Scientist: The starting design is a 63-residue minibinder against a GNAT family N-acetyltransferase.

The target sequence is: MPDLVWDDVRDLFDPEVMGALPDVSVPGTSVADWQAVFDLVRSSGWPWEYLEGGVAGQLPPAAEVLARPDDADTAVLRVWPAPEVLMIFRPVSADEIAFDIDLRELQGQGGVDLLCAFLASVGRRLDKPVTMTAEGDYENPVLGFVPSADAVMLLADSRLN

The starting design is: MKNIPIKIVVRDGRPFLSNKVIRAADFLAREAYRLFKRLSADGDGTPEAIEELRELLERALNR

A model of the two together, with the target as the first chain:
Amino acid sequence: MPDLVWDDVRDLFDPEVMGALPDVSVPGTSVADWQAVFDLVRSSGWPWEYLEGGVAGQLPPAAEVLARPDDADTAVLRVWPAPEVLMIFRPVSADEIAFDIDLRELQGQGGVDLLCAFLASVGRRLDKPVTMTAEGDYENPVLGFVPSADAVMLLADSRLN
Amino acid sequence: MKNIPIKIVVRDGRPFLSNKVIRAADFLAREAYRLFKRLSADGDGTPEAIEELRELLERALNR
């Protein structure tokens, strides 16, 4: 049984309502949590690419990535949970894991199922909530993985704040 | 408040910012950060788009 049904959540997957690139976040993380995400990605079978300043290379330990000087060029970890779906992690701070998704790639029940599976994979690995907001609307998560439920759930009541 | 150097590396049409600029833009320059994310995702960073991004970042972060 799917966590979320497309007909119930169409507006939350509409780029006109949410922005094309909603923000996904795991707050209150650590270097160890980032390492766990790196390890998850390495073991997942998902294609991935690690870039520093646009130059592809090997994925270092998370402690090394997060210790880079403030003036270093951005590091990104690009992950494809499906061939036409890209998630972009930017490890700039140890205390938050954040990544971009692209709703244009995530339409229909198939898109919802893929997003829910990806959020749950990260959330289960970290034993932490993983929440999505409309683009730039950081204080109003609308859906997320809830560890106690072991499922992705609507958070619509918190959106009304 | 000190100036934040705005250096934009562009490869294959995709902008790359420093960690310091990313952290600052996420909090202080939402319009610029949104453009940055879109150009990075789409690879549409023409010189004109990168200059727009630079101007937005400078205006928001280095008033």
């Amino acid at each position: 049984m799917p966590d979320l049904v497309w007909d119930d959540v169409r507006d939350l997957f509409d780029p006109e309502v949410m922005g094309a690139l909603p923000d996904v976040s795991v707050p209150g993380t650590s270097v160890a949590d980032w390492q766990a995400v790196f390890d998850l990605v390495r073991s997942s079978g998902w294609p991935w690419e690690y870039l520093e300043g646009g130059v592809a290379g090997q994925l270092p330990p998370a402690a090394e990535v997060l210790a880079r000087p403030d003036d270093a060029d951005t590091a990104v970890l690009r992950v494809w949970p499906a061939p036409e779906v890209l998630m972009i992690f930017r490890p700039v701070s140890a205390d938050e894991i954040a990544f971009d998704i692209d709703l244009r790639e995530l339409q229909g029940q198939g898109g919802v199922d893929l997003l829910c599976a990806f959020l749950a994979s990260v959330g289960r690995r970290l034993d932490k909530p993983v929440t999505m907001t409309a683009e730039g609307d950081y204080e109003n998560p609308v859906l997320g993985f809830v560890p106690s439920a072991d499922a992705v759930m609507l958070l619509a009541d918190s959106r009304l704040n | 408040m000190k100036n934040i150097p705005i250096k934009i590396v562009v490869r294959d049409g995709r902008p790359f910012l420093s960690n310091k600029v990313i952290r600052a833009a996420d909090f202080l320059a939402r319009e610029a950060y949104r453009l940055f994310k879109r150009l990075s995702a789409d690879g549409d960073g023409t010189p004109e788009a990168i200059e727009e991004l630079r101007e937005l970042l400078e205006r928001a972060l280095n008033r």

How does it sit on the target?

Colleague: The binder's two strands lie against the target loop from G53 to V55. Its first helix meets target D70, T74, V92 and Y138, and its second brings basic side chains to target D23, D100 and E135. All these structures and outcomes are computed rather than measured, so real binding may differ.

Scientist: What does D26K do in the binder's first helix?

Colleague: It is predicted to impair binding severely. The aspartate lies against target Y138 and hydrogen bonds to it, but is also near the like-charged target E96. Lysine might seem to suit that neighbour, yet this variant has no reliable placement, so contacts cannot explain the result.

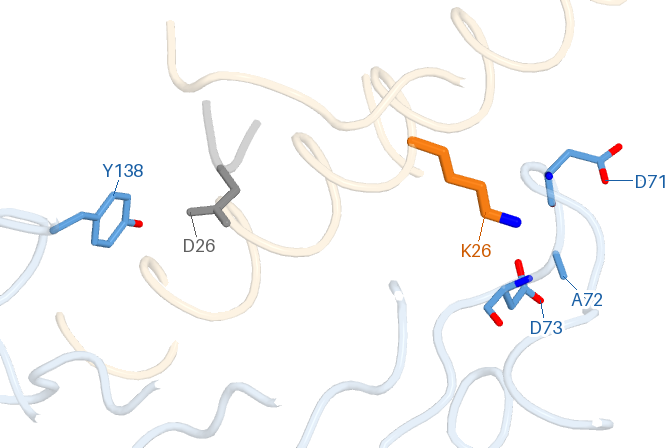
D26K overlaid on the earlier design's pose near target D73 and Y138, with the old side chain gray, the new one orange and target residues blue. Here and below, any dashes link polar atoms that lie close in one sampled model; some don't hold up in repeat predictions, and the text doesn't count them.

Scientist: And V9T, in the first strand?

Colleague: This variant is expected to be a stronger binder, and it becomes the parent sequence. Valine only grazes target G53 and D73. Threonine is similar in size but has a hydroxyl, and its new hydrogen bond to D73 probably explains the gain. Binder N19 also picks up a backbone hydrogen bond to target T74.

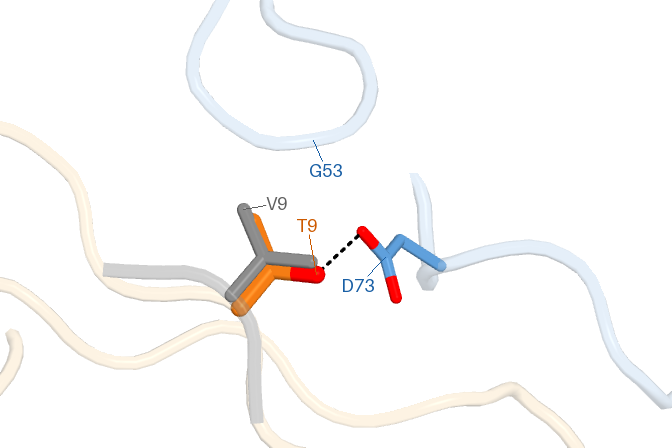
V9T with target G53 and D73.

Scientist: What about R38I, in the second helix?

Colleague: A far weaker binder is expected, with no dependable position on the target. The arginine forms a salt bridge with target E135 in the starting design, but in the parent sequence it merely brushes target L21. That slight contact doesn't account for so large a loss.

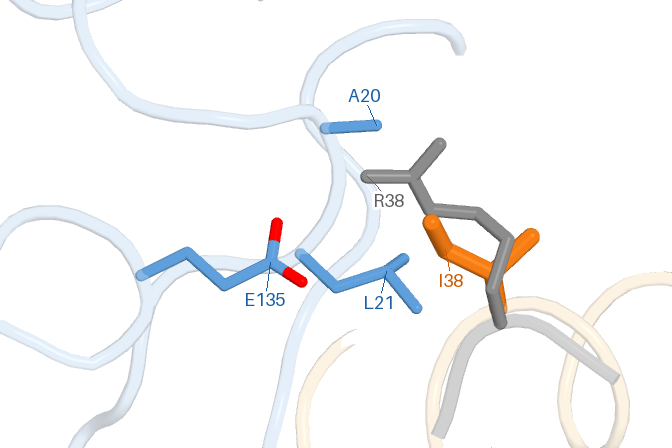
R38I with target A20, L21 and E135.

Scientist: How does R11S fare in the first strand?

Colleague: The change is predicted to impair binding greatly. Arginine hydrogen bonds to the backbone of target G53 and lies along G54 and V55. Serine is probably too short to do the same, though the variant's own contacts are uncertain.

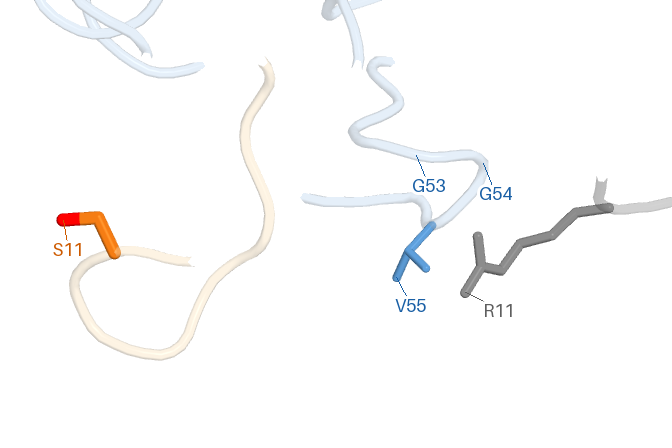
R11S overlaid on the earlier pose, beside target G53, G54 and V55.

Scientist: What happens with K37D, in the second helix?

Colleague: It is expected to be a much weaker binder. Lysine forms salt bridges with target D23 and D100, rests against target L21 and hydrogen bonds to its backbone. Aspartate would presumably repel both carboxylates, and no clear binding arrangement emerges.

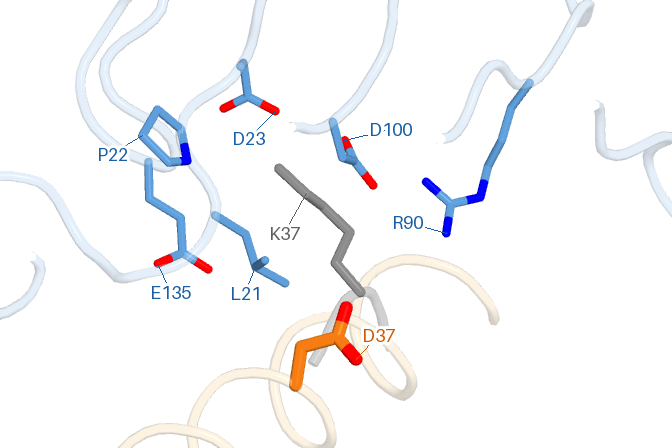
K37D overlaid on the earlier pose, among target L21, D23 and D100.

Scientist: And R38A?

Colleague: Alanine is predicted to impair binding heavily, leaving the binder's position unresolved. A small side chain and a branched one both do poorly here, so the arginine's charge may matter near this acidic surface, beyond its light touch on target L21.

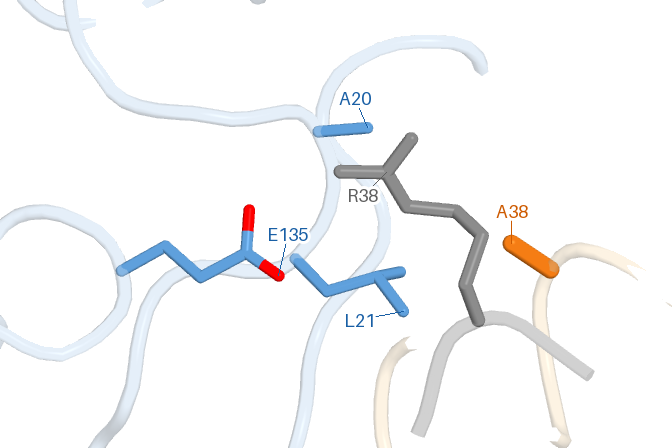
R38A overlaid on the earlier pose, near target L21 and E135.

Scientist: What does I22R do in the first helix?

Colleague: The expectation is a much weaker binder. Isoleucine nestles against target T74 and V92, which offer small nonpolar surfaces. A long, charged arginine plausibly fits them poorly, and the variant cannot be placed with confidence.

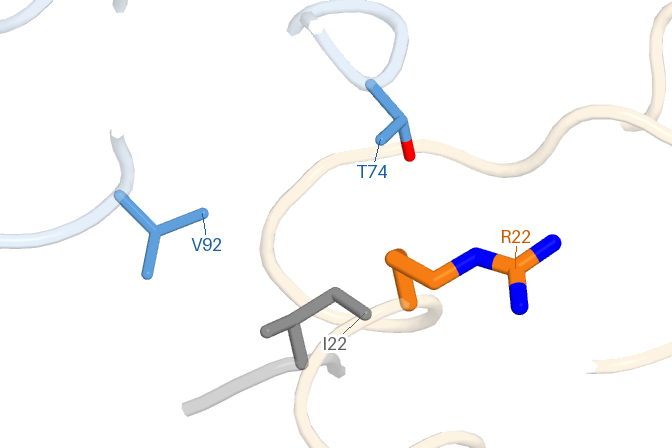
I22R with target T74 and V92.

Scientist: How about N19Q, near the start of that helix?

Colleague: This is predicted to impair binding sharply. The asparagine residue makes backbone-to-backbone hydrogen bonds with target D70 and A72, and also hydrogen bonds to target T74. Glutamine keeps the amide but adds a methylene, which may upset that close fit. Where the variant would sit is unclear.

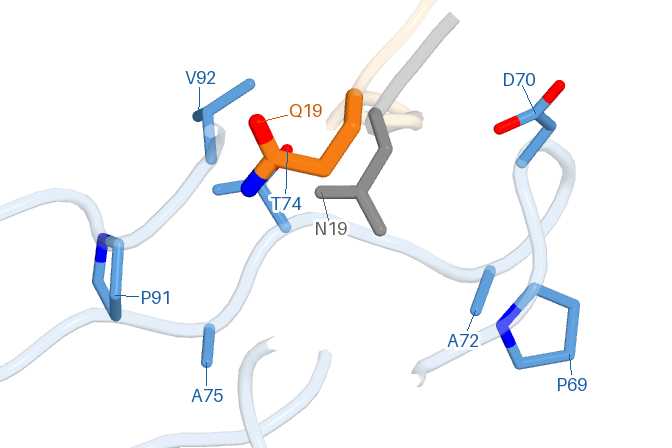
N19Q overlaid on the earlier pose, with target D70, A72 and T74.

Scientist: And K37Y?

Colleague: Tyrosine is expected to give a far weaker binder, with no settled interface. A neutral ring cannot replace lysine's salt bridges to target D23 and D100. Together with K37D, this suggests that the site needs a positive charge.

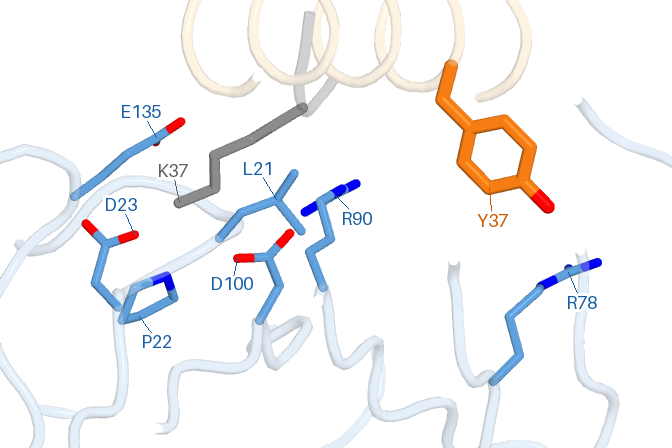
K37Y overlaid on the earlier pose, among target D23, R90 and D100.

Scientist: What about S18F, in the loop before the first helix?

Colleague: It is predicted to impair binding badly. Serine sits against target D71, between binder L17 and N19, which both bond to the target's backbone. Phenylalanine may crowd this close approach, although there is no trustworthy complex to confirm it.

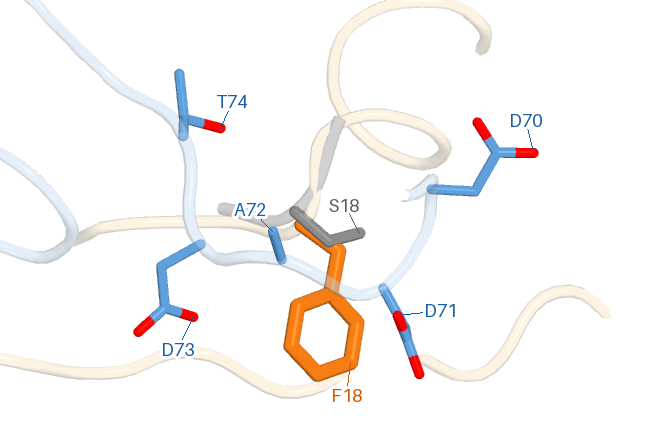
S18F beside the target loop from D70 to T74.

Scientist: What is the effect of D26P?

Colleague: A much weaker binder is expected, and its placement is uncertain. Proline cannot reproduce the aspartate's hydrogen bond to target Y138. It also lacks a backbone amide hydrogen, so it may distort the first helix.

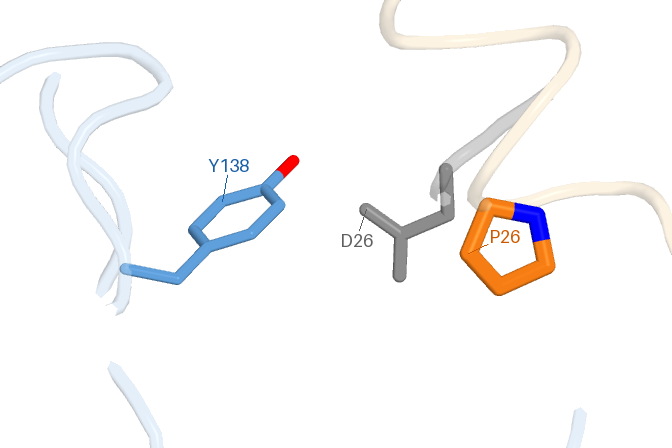
D26P overlaid on the earlier pose, next to target Y138.

Scientist: And F16H, in the second strand?

Colleague: That change is predicted to impair binding severely. Phenylalanine spreads across target L51, G53, G54, D73 and V76, a largely nonpolar patch. The smaller, more polar histidine probably covers it less well, and no reliable arrangement is found.

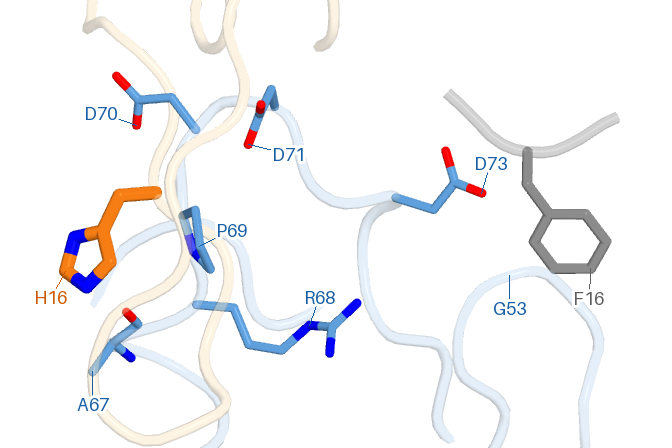
F16H overlaid on the earlier pose, with target G53, D70 and D73.

Scientist: How does R23E fare in the first helix?

Colleague: It is expected to be a far weaker binder. Arginine forms a salt bridge with target D70 and hydrogen bonds to the backbone of target V92. Glutamate still touches V92 but makes neither bond, and binder F16 loses contact with target L51 and V76. Reversing the charge thus seems to disturb the interface elsewhere too.

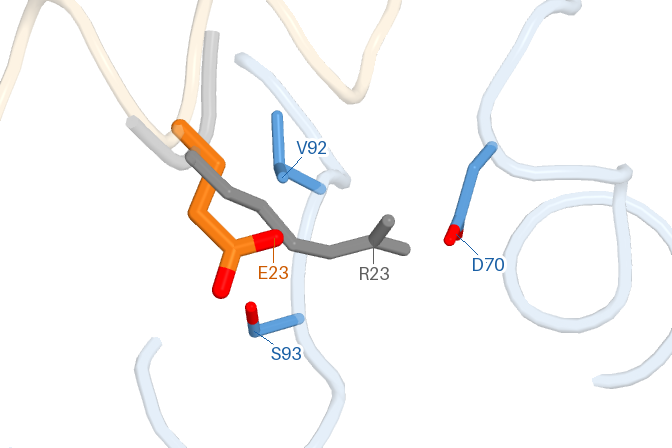
R23E with target D70, V92 and S93.

Scientist: What about I22K?

Colleague: Lysine is predicted to impair binding greatly, with no well-defined complex. As with arginine, a flexible charged group replaces the isoleucine against target T74 and V92. Both results point toward a compact hydrophobic residue here.

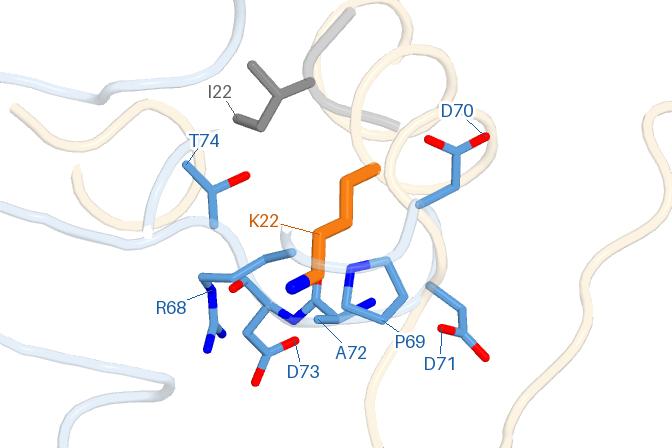
I22K overlaid on the earlier pose, beside target residues R68 to T74.

Scientist: And F16Y?

Colleague: This change is predicted to improve binding, and it joins V9T in the parent sequence. Tyrosine keeps the contacts with target L51, G53, G54, D73 and V76, which suggests, given the histidine result, that a six-membered aromatic ring suits the patch. The gain itself is unexplained: the hydroxyl makes no evident bond, and binder N19 loses its backbone hydrogen bond with target A72.

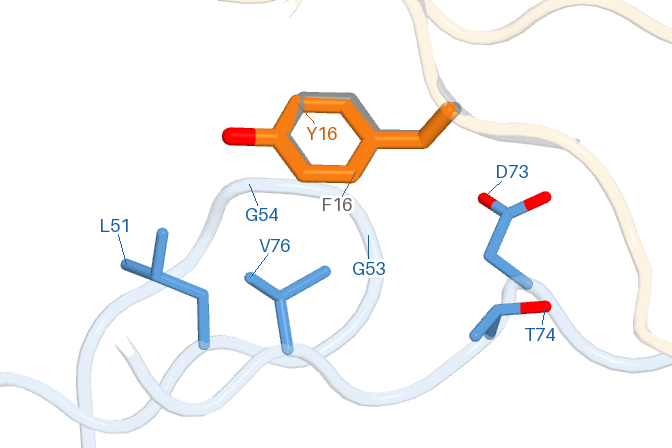
F16Y with target L51, G53, G54, D73 and V76.

Scientist: What does R11S do in this parent sequence?

Colleague: Again a much weaker binder is expected, with no dependable placement. Tyrosine on the other strand apparently cannot make up for losing the arginine's hold on target G53 to V55.

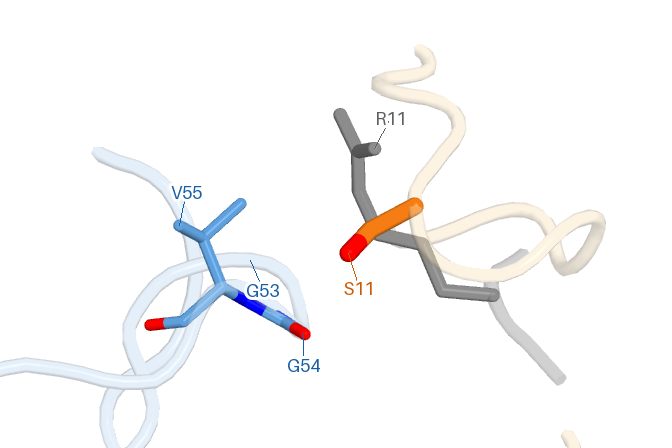
R11S with target G53, G54 and V55.

Scientist: And D26K in this parent sequence?

Colleague: Here it is predicted to improve binding greatly, and it is kept. Where aspartate hydrogen bonds to target Y138, the lysine residue stays against that ring, makes a backbone hydrogen bond to it and adds a salt bridge with target E96. Binder F27 also comes to rest on Y138, and binder K37 gains a salt bridge with target E135. Pairing with E96 plausibly helps, but cannot be enough alone, since the same change does badly in the starting design. Its benefit appears to depend on V9T, F16Y or both, for reasons the contacts don't reveal.

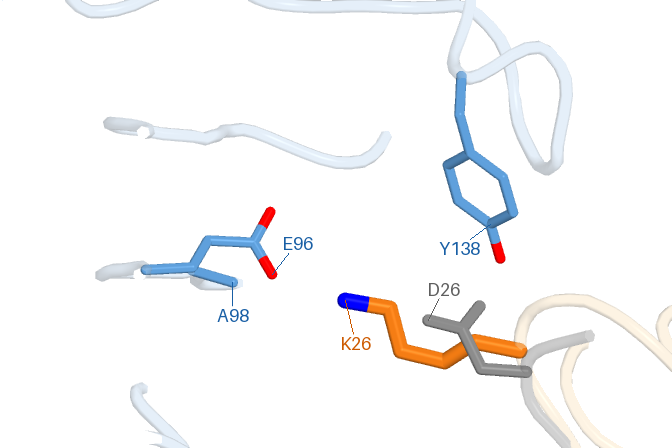
D26K with target E96, A98 and Y138.

Scientist: Which design ranks highest overall?

Colleague: The variant carrying V9T, F16Y and D26K, which is expected to be a far stronger binder than the start and has a confidently predicted interface.

Its sequence is: MKNIPIKITVRDGRPYLSNKVIRAAKFLAREAYRLFKRLSADGDGTPEAIEELRELLERALNR

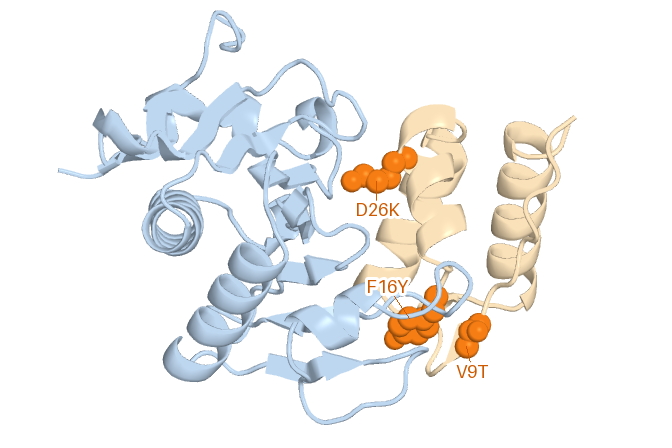
The whole final complex, with the target pale blue, the binder pale orange and the side chains of binder T9, Y16 and K26 as orange spheres.

Scientist: So what does this target want from a binder?

Colleague: The predictions favor positive side chains facing its acidic residues: binder R23 at target D70, K37 at target D23 and E135, and, with T9 and Y16 present, K26 at target E96. They also favor keeping binder R38, despite its sparse contacts.

On the binder's strands, they favor a small hydrogen-bonding residue at 9, arginine at 11, and tyrosine ahead of phenylalanine at 16. Where the backbones meet along target D70 to T74, they favor a small serine at binder position 18, asparagine at 19 and hydrophobic isoleucine at 22.

The changes to avoid, by these predictions, are acids at 23 or 37, loss of positive charge at 11, 37 or 38, long basic residues at 22, extra bulk at 18 or 19, histidine at 16 and proline at 26.